Substitutions in a minibinder for a Phytophthora kernoviae ribosome recycling factor domain

The starting design is a 65-residue minibinder that lays two helices against a helical surface of its target, a ribosome recycling factor domain-containing protein from Phytophthora kernoviae. All structures and binding effects here come from computation rather than measurement.

Target sequence (possibly one domain of the protein): MRPGKADAGIFDELHVQAYGQHVPLAQVAQVAVVGTHALSVTVYDPSLIQDLRKAIEAMNPVYSIREDVGSLEISFPKMSQETRAELLKATKKQAEQARQHVRRVRQDAMNHAKKLKDVVSEDGAEEQKELIQKVTDDAIAEIGKLLAAKEKDLTSV

Starting binder: MTIEEKIKEFDKKDKEFLEKSYKKALKEVLSLSKEERDEYLKEIIKEMLKELVIQSIKFMFGDDI

Co-folded model of the target and the binder:
Amino acid sequence: MRPGKADAGIFDELHVQAYGQHVPLAQVAQVAVVGTHALSVTVYDPSLIQDLRKAIEAMNPVYSIREDVGSLEISFPKMSQETRAELLKATKKQAEQARQHVRRVRQDAMNHAKKLKDVVSEDGAEEQKELIQKVTDDAIAEIGKLLAAKEKDLTSV
Amino acid sequence: MTIEEKIKEFDKKDKEFLEKSYKKALKEVLSLSKEERDEYLKEIIKEMLKELVIQSIKFMFGDDI
């Protein structure tokens, strides 16, 4: 599930049939944001416009595509309130699961650091534990900041 | 693949990465002086944790799940 906002990164993994090969979109076109719900994709070779159109339609048929000379303007439907609520709920679940994953990584890293206690100084071992805690606490805080940004993004559309 | 299946696979890969990285670090650290060991392990742990944190953030915000 993806929000209805235009983001050039939507097409990062899209491949286009070009010259008998499947190549990344970035090799054959430039993507630009032209509105809150619209992207422009300009091909370097206009003969590829129909292959590009087909790839985008296969990716998501609900996109509205307006063809211009050497370019496509892709429009995204606005999300309903119910769809936004569903995406927000899923995003909160993903954030909590990411935080829980970081906590598991912290515990696993602490356990492995204990196994190395005999090969480092006692001060070094304590410094390692403090580093693990700080890096993972900072990561949990960063996940919270990214969630808050995503919540604002989803409620503004 | 469901979000829960992706999380389980992600956790398994991370566990394997940590175990392999610590085993490699142990082998390398035994050839170092005591002073070098503290700095070496601090740097390796920092790098391992940064990679795992980056993957967790990419899971949440980098892929459509």
């Amino acid at each position: 599930m993806r929000p209805g906002k235009a983001d050039a990164g939507i097409f990062d993994e899209l491949h286009v049939q070009a010259y008998g090969q499947h190549v990344p979109l970035a090799q054959v076109a430039q993507v630009a944001v032209v509105g809150t719900h619209a992207l422009s994709v300009t091909v370097y070779d206009p003969s590829l416009i129909q292959d590009l159109r087909k790839a985008i339609e296969a990716m998501n048929p609900v996109y509205s595509i307006r063809e211009d000379v050497g370019s496509l303007e892709i429009s995204f439907p606005k999300m309903s309130q119910e769809t936004r609520a569903e995406l927000l709920k899923a995003t909160k679940k993903q954030a909590e699961q990411a935080r829980q994953h970081v906590r598991r990584v912290r515990q696993d890293a602490m356990n492995h650091a204990k196994k190395l206690k005999d090969v480092v100084s006692e001060d070094g071992a304590e410094e390692q534990k403090e580093l693990i805690q700080k890096v993972t606490d900072d990561a949990i805080a960063e996940i919270g900041k990214l969630l808050a940004a995503k919540e604002k993004d989803l409620t503004s559309v | 693949m469901t979000i829960e299946e992706k999380i389980k696979e992600f956790d398994k890969k991370d566990k394997e990465f940590l175990e392999k990285s610590y085993k490699k670090a142990l082998k390398e650290v035994l050839s170092l002086s005591k002073e070098e060991r503290d700095e070496y392990l601090k740097e390796i742990i920092k790098e391992m944790l940064k990679e795992l944190v980056i993957q967790s953030i990419k899971f949440m915000f980098g892929d459509d799940i």

The binder's first helix runs from the target's Q97 past H101, R104 and H112 to L116 and V119. Its second helix returns from the target's V119 and S121 along Q128, I132, V135 and A139 to I143 and L146. Every substitution is in the binder, and each variant is made from the best design so far and compared with it.

1. Q: In which direction does I7L shift predicted affinity for the target?

A: Neither; affinity is likely about unchanged. Early in the first helix, I7 rests against the target's Q97, and leucine does the same. The two side chains are equally large and nonpolar, and this contact seems indifferent to where they branch. I7 stays.

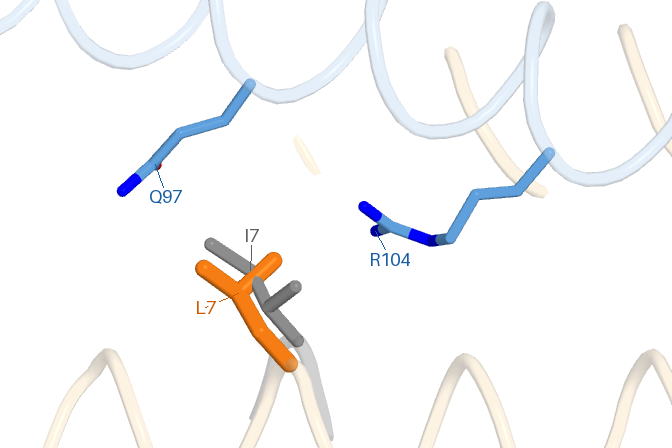
I7L beside the target's Q97 and R104, with the old side chain in gray, the new one in orange and target residues in blue. Dashes in these pictures mark polar contacts in a single prediction; the description keeps to bonds found in a majority of the models.

2. Q: Would you keep the R37W variant or drop it?

A: Drop it; predicted binding suffers greatly. In the second helix, R37 donates a hydrogen bond to the backbone of the target's V119. With tryptophan there, the binder has no reliable modelled position on the target. A rigid ring probably cannot stand in for arginine's long, flexible reach to that backbone.

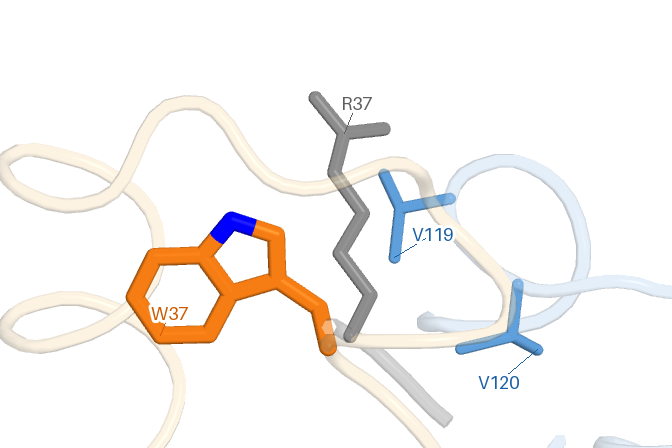
R37W near the target's V119 and V120, with the variant superimposed on the earlier design's pose.

3. Q: Does R37L tend to improve or spoil binding to the target?

A: It is predicted to spoil it badly. Leucine's side chain cannot hydrogen bond to the target's V119, and again no trustworthy complex emerges. Since a large and a medium hydrophobic residue both fare poorly, the likely problem is the loss of arginine's polar tip, more than bulk. R37 stays.

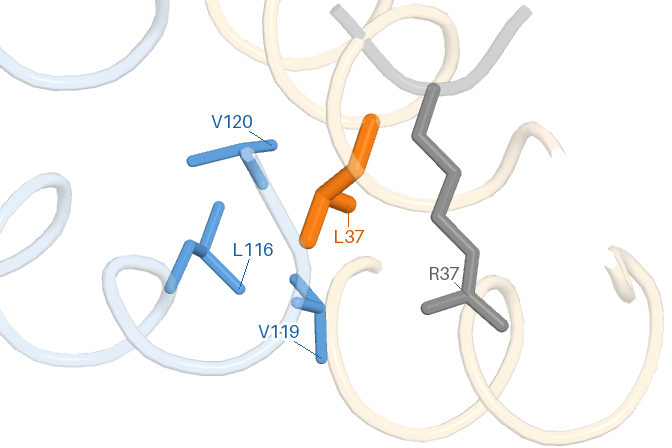
R37L overlaid on the earlier pose, with the target's L116, V119 and V120.

4. Q: L18Q with D38F: good idea or bad idea for binding?

A: Bad idea; predicted binding drops steeply. In the first helix, L18 only grazes the target's V105, D108, A109 and H112. In the second, D38 hydrogen bonds to the target's S121 and lies against G124. The variant's placement is too uncertain to give new contacts. Phenylalanine may be ill suited to that polar spot, or glutamine may weaken a nonpolar patch, but the effects cannot be separated. Neither is kept.

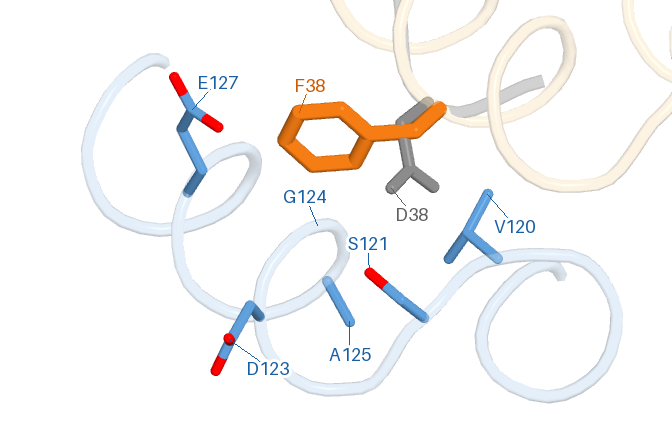
D38F among the target's V120, S121, D123, G124, A125 and E127, superimposed on the earlier pose.

5. Q: Which way do D14T and Y22F together move affinity?

A: Upward; predicted affinity rises sharply. Both lie in the first helix. T14 preserves D14's hydrogen bond and close contact with the target's H101, without the negative charge. Y22 hydrogen bonds to the backbone of the target's A109 and leans on H112 and L116; F22 gives up that bond and nestles against A109, H112, A113 and L116. The binder's M60 also picks up the target's Q97. Removing the hydroxyl may let the ring settle onto a largely nonpolar surface, though neither substitution can be credited alone. This becomes the best design so far.

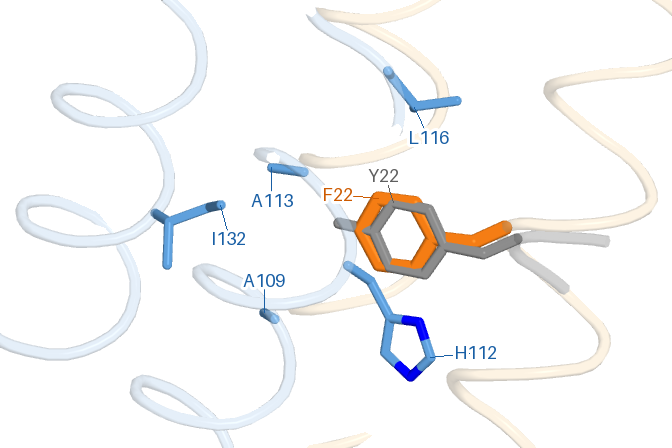
Y22F with the target's A109, H112, A113, L116 and I132.

6. Q: Would you keep or drop a variant with E19R and F22I?

A: Drop it; binding is expected to be far weaker. The binder's E19 and F22 both touch the target's H112, and F22 also covers A109, A113 and L116. After the change, the binder finds no dependable fit. Short, branched isoleucine may be unable to cover the ring's patch, although the charge reversal at position 19 could contribute.

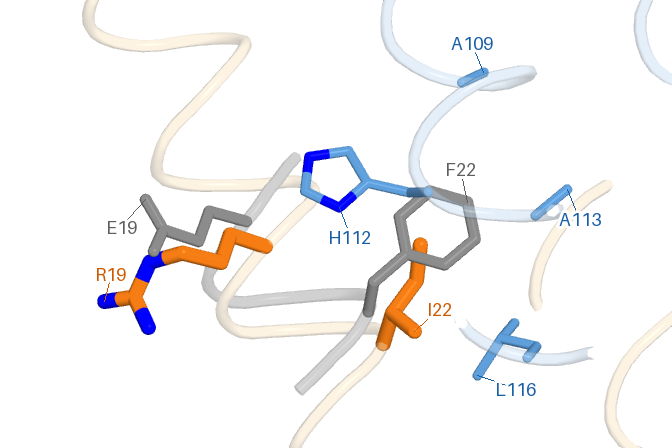
F22I and E19R next to the target's A109, H112, A113 and L116.

7. Q: Is the combination of L26I and F61Y likely to improve binding or spoil it?

A: It spoils predicted binding severely. L26, in the first helix, meets the target's L116 and V119, while F61, late in the second, meets Q94, A95 and I143. How the variant would sit is unresolved. Both changes look conservative, but isoleucine branches closer to the backbone and tyrosine brings a hydroxyl to a mostly nonpolar site. Either could be responsible, and both are discarded.

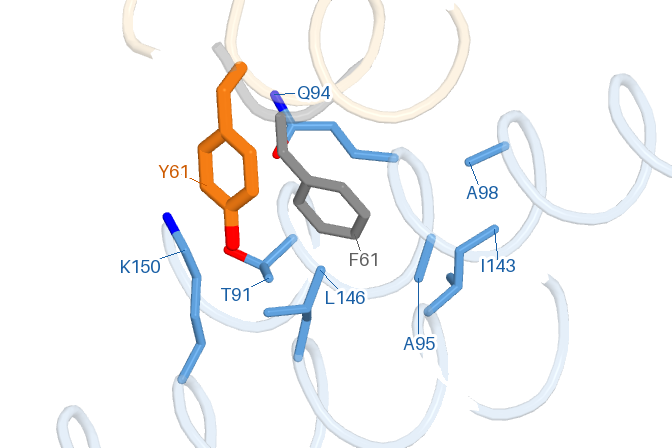
F61Y placed on the earlier pose, amid the target's T91, Q94, A95, A98, I143, L146 and K150.

8. Q: Is F22M a good idea or a bad one for binding?

A: A bad one; modelled binding falls a long way. M22 still reaches the target's H112 and L116 but lets go of A109 and A113. Nearby, the binder's R37 loses its hydrogen bond to the target's V119, and L26 loses contact with that valine. New contacts, such as the binder's L52 with the target's V105, do not compensate. This single substitution suggests that position 22 needs the shape of a flat ring as well as hydrophobicity. F22 stays.

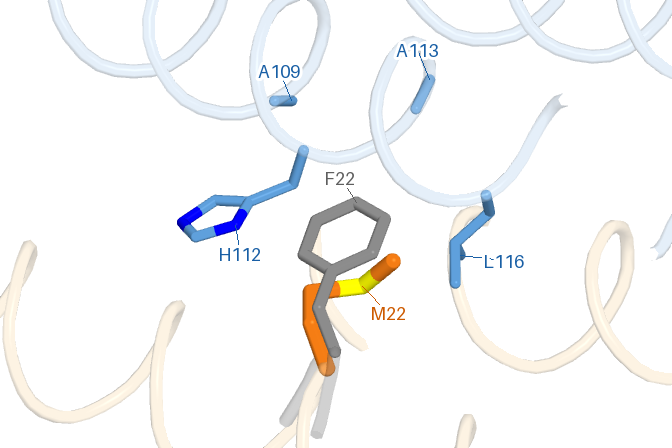
F22M against the target's A109, H112, A113 and L116.

9. Q: Predict the direction in which L18H with F61M shifts affinity.

A: Downward; affinity likely drops a great deal. Where L18 touches the target's V105, H18 also reaches D108, A109 and H112. M61 leaves F61's partners, the target's Q94, A95 and I143, for L146. Meanwhile the binder's F22 slips off the target's A109 and A113, and E19 leaves H112. Histidine may be displacing its neighbours, or the missing ring at 61 may loosen the fit. A wider reach at one position is no guarantee of improvement, and the pair is dropped.

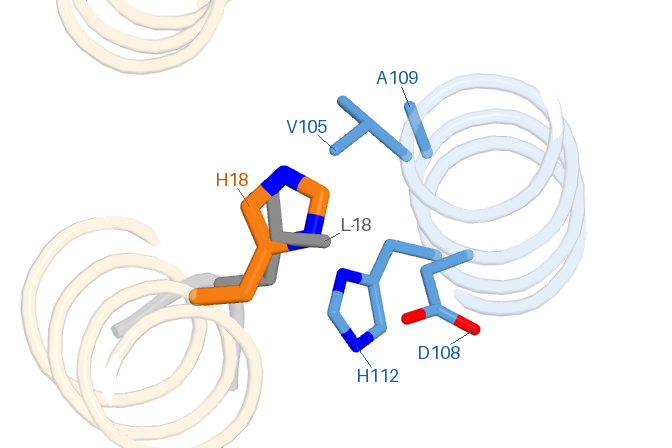
L18H with the target's V105, D108, A109 and H112.

10. Q: Should the I57E variant be kept or dropped?

A: Dropped; predicted binding suffers heavily. In the second helix, I57 sits against the target's I143 and L146, and with glutamate the complex can no longer be modelled convincingly. Pressing a charge against these hydrocarbon side chains probably strips it of water without supplying a partner.

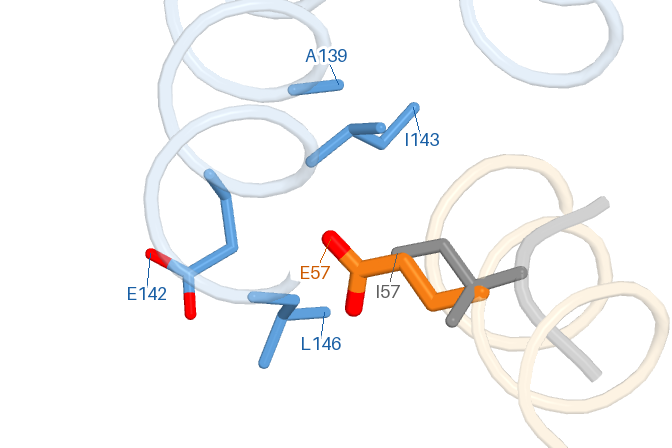
I57E near the target's A139, E142, I143 and L146.

11. Q: Would L26D tend to improve or spoil binding?

A: It is expected to spoil it considerably. D26 abandons leucine's contacts with the target's L116 and V119 and hydrogen bonds to H112 instead. Contacts shift along the first helix: the binder's I3 gains the target's Q94, but T14 loses H101 and E19 loses H112. The new hydrogen bond appears a poor trade for a well-fitted hydrophobic contact. L26 stays.

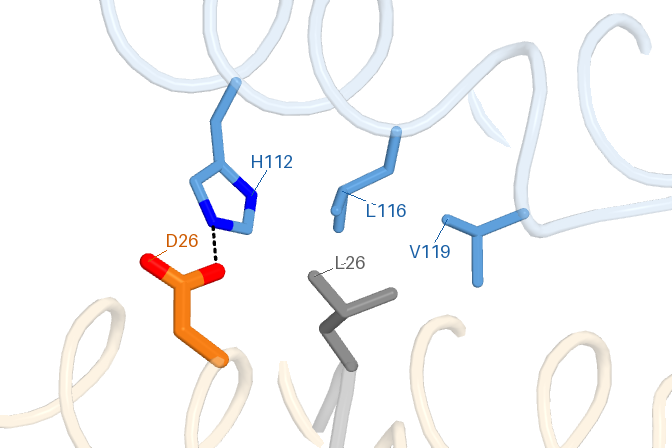
L26D with the target's H112, L116 and V119.

12. Q: D38N plus S56A: good or bad for binding?

A: Good; predicted affinity clearly rises. Both are in the second helix. N38 trades D38's contacts with the target's S121 and G124 for hydrogen bonds to E127 and Q128. A56 replaces serine's hydrogen bond to the target's H101 with a simple touch. The binder's K42 also engages the target's E127 and Q128, while F22 loses A113 and L116, and L41 loses V120. A neutral amide may suit the acidic E127 better than aspartate does, and alanine favors a helix, but their shares are unknown. Both carry forward in the new best design so far.

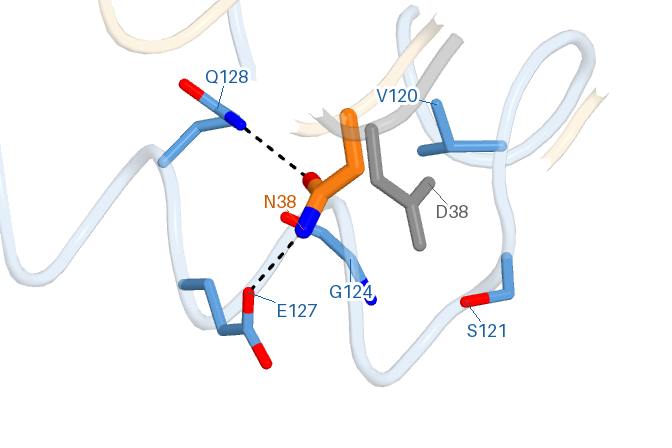
D38N among the target's V120, S121, G124, E127 and Q128.

13. Q: In which direction does M60F shift affinity?

A: Upward; a clear rise is predicted. Late in the second helix, M60 lies on the target's Q97 and A98 and makes a backbone hydrogen bond to Q94. F60 loses that bond but keeps Q97 and A98 and extends to H101. The binder's D64 gains a salt bridge with the target's K150 and I7 regains Q97, while T14 loses its hydrogen bond to H101. The broader, stiffer ring probably covers this surface better. This is now the best design so far.

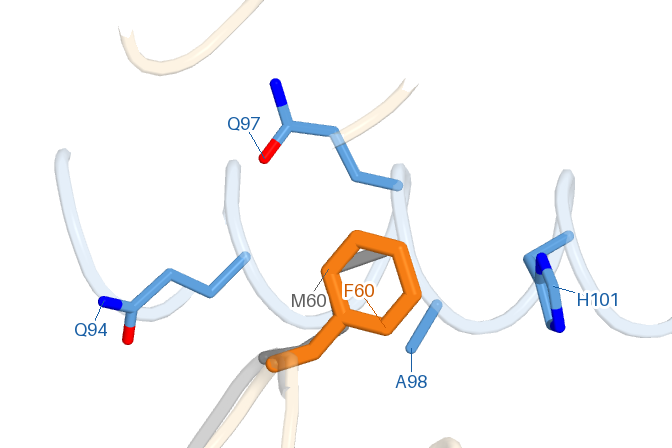
M60F beside the target's Q94, Q97, A98 and H101.

14. Q: Would you keep a variant with K42S and I45Y, or drop it?

A: Drop it; predicted binding is plainly weaker. In the second helix, S42 hydrogen bonds to the target's Q128 but lacks K42's salt bridge with E127 and its contact with L131. Y45 keeps I45's contacts with the target's Q128 and I132 but trades L131 for L116. The binder's L26 loses the target's L116, and F22 moves from A109 toward it. The lost salt bridge, the uncovered L131 or crowding by tyrosine could each explain the decline.

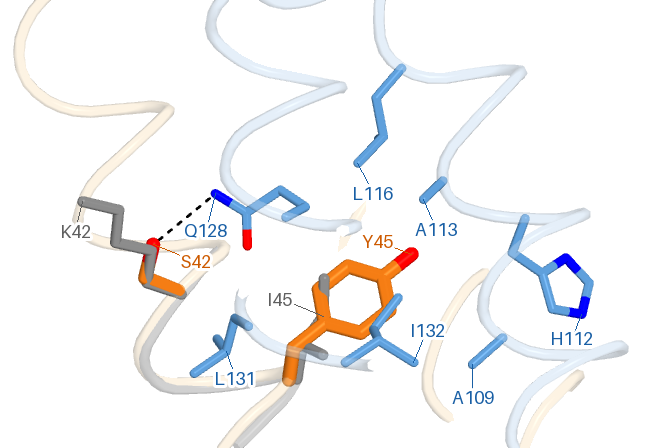
I45Y and K42S with the target's A109, H112, A113, L116, Q128, L131 and I132.

15. Q: Does I65V tend to improve or spoil binding?

A: It seems to do neither in the prediction. I65, the last residue of the binder's tail, only brushes the target's L146, and valine brushes L146 and K150. Such a peripheral position probably has little to lose with one methylene group. I65 stays.

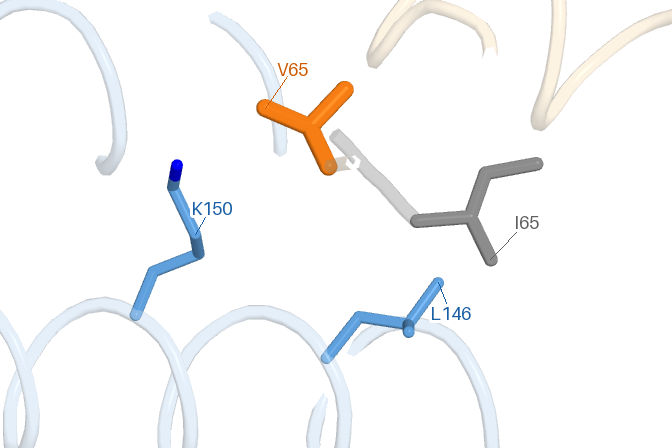
I65V near the target's L146 and K150.

16. Q: E19K with K46E: good idea or bad idea?

A: Neither, really; predicted binding holds about steady. K19 touches the target's H112 as E19 does, and E46 touches L131 as K46 does, though the binder's I7 loses the target's Q97. These contacts may rely on the side chains' carbon stems more than their charges, although opposing effects could also cancel. The pair is not carried forward.

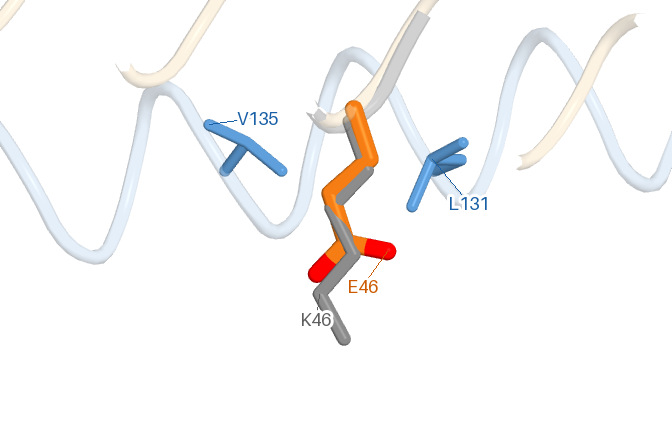
K46E with the target's L131 and V135.

The best design overall is variant 13, which carries D14T, Y22F, D38N, S56A and M60F. It is predicted to bind far better than the start, with a confidently modelled interface.

Final binder: MTIEEKIKEFDKKTKEFLEKSFKKALKEVLSLSKEERNEYLKEIIKEMLKELVIQAIKFFFGDDI

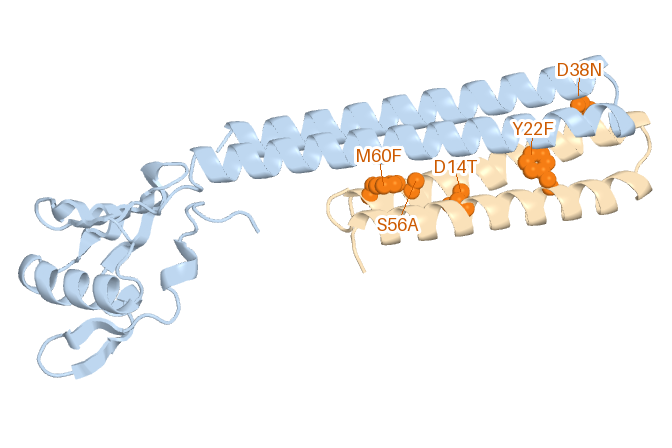
The whole final complex, with the target in pale blue, the binder in pale orange and side chains that differ from the start as orange spheres.

For this target, the predictions favor aromatic rings at binder positions 22, against the target's A109 and H112, and 60, against Q97, A98 and H101. They favor hydrophobic side chains at 26, facing the target's L116 and V119, and at 57, facing L146, and they favor arginine at 37 for the V119 backbone. The best design also has binder N38 and K42 bonding to the target's E127 and Q128, along with T14, L18, I45, A56 and F61, though these positions were changed only in pairs. The binder's F10 and D11 at the target's H101 and R104, and L49 and V53 along I132, V135 and A139, support the interface but are untested. Conservative swaps at 7 and 65 appear tolerated, as does the paired charge reversal at 19 and 46. The predictions argue against acidic residues at 26 or 57, hydrophobic replacements for R37, and giving up the ring at 22.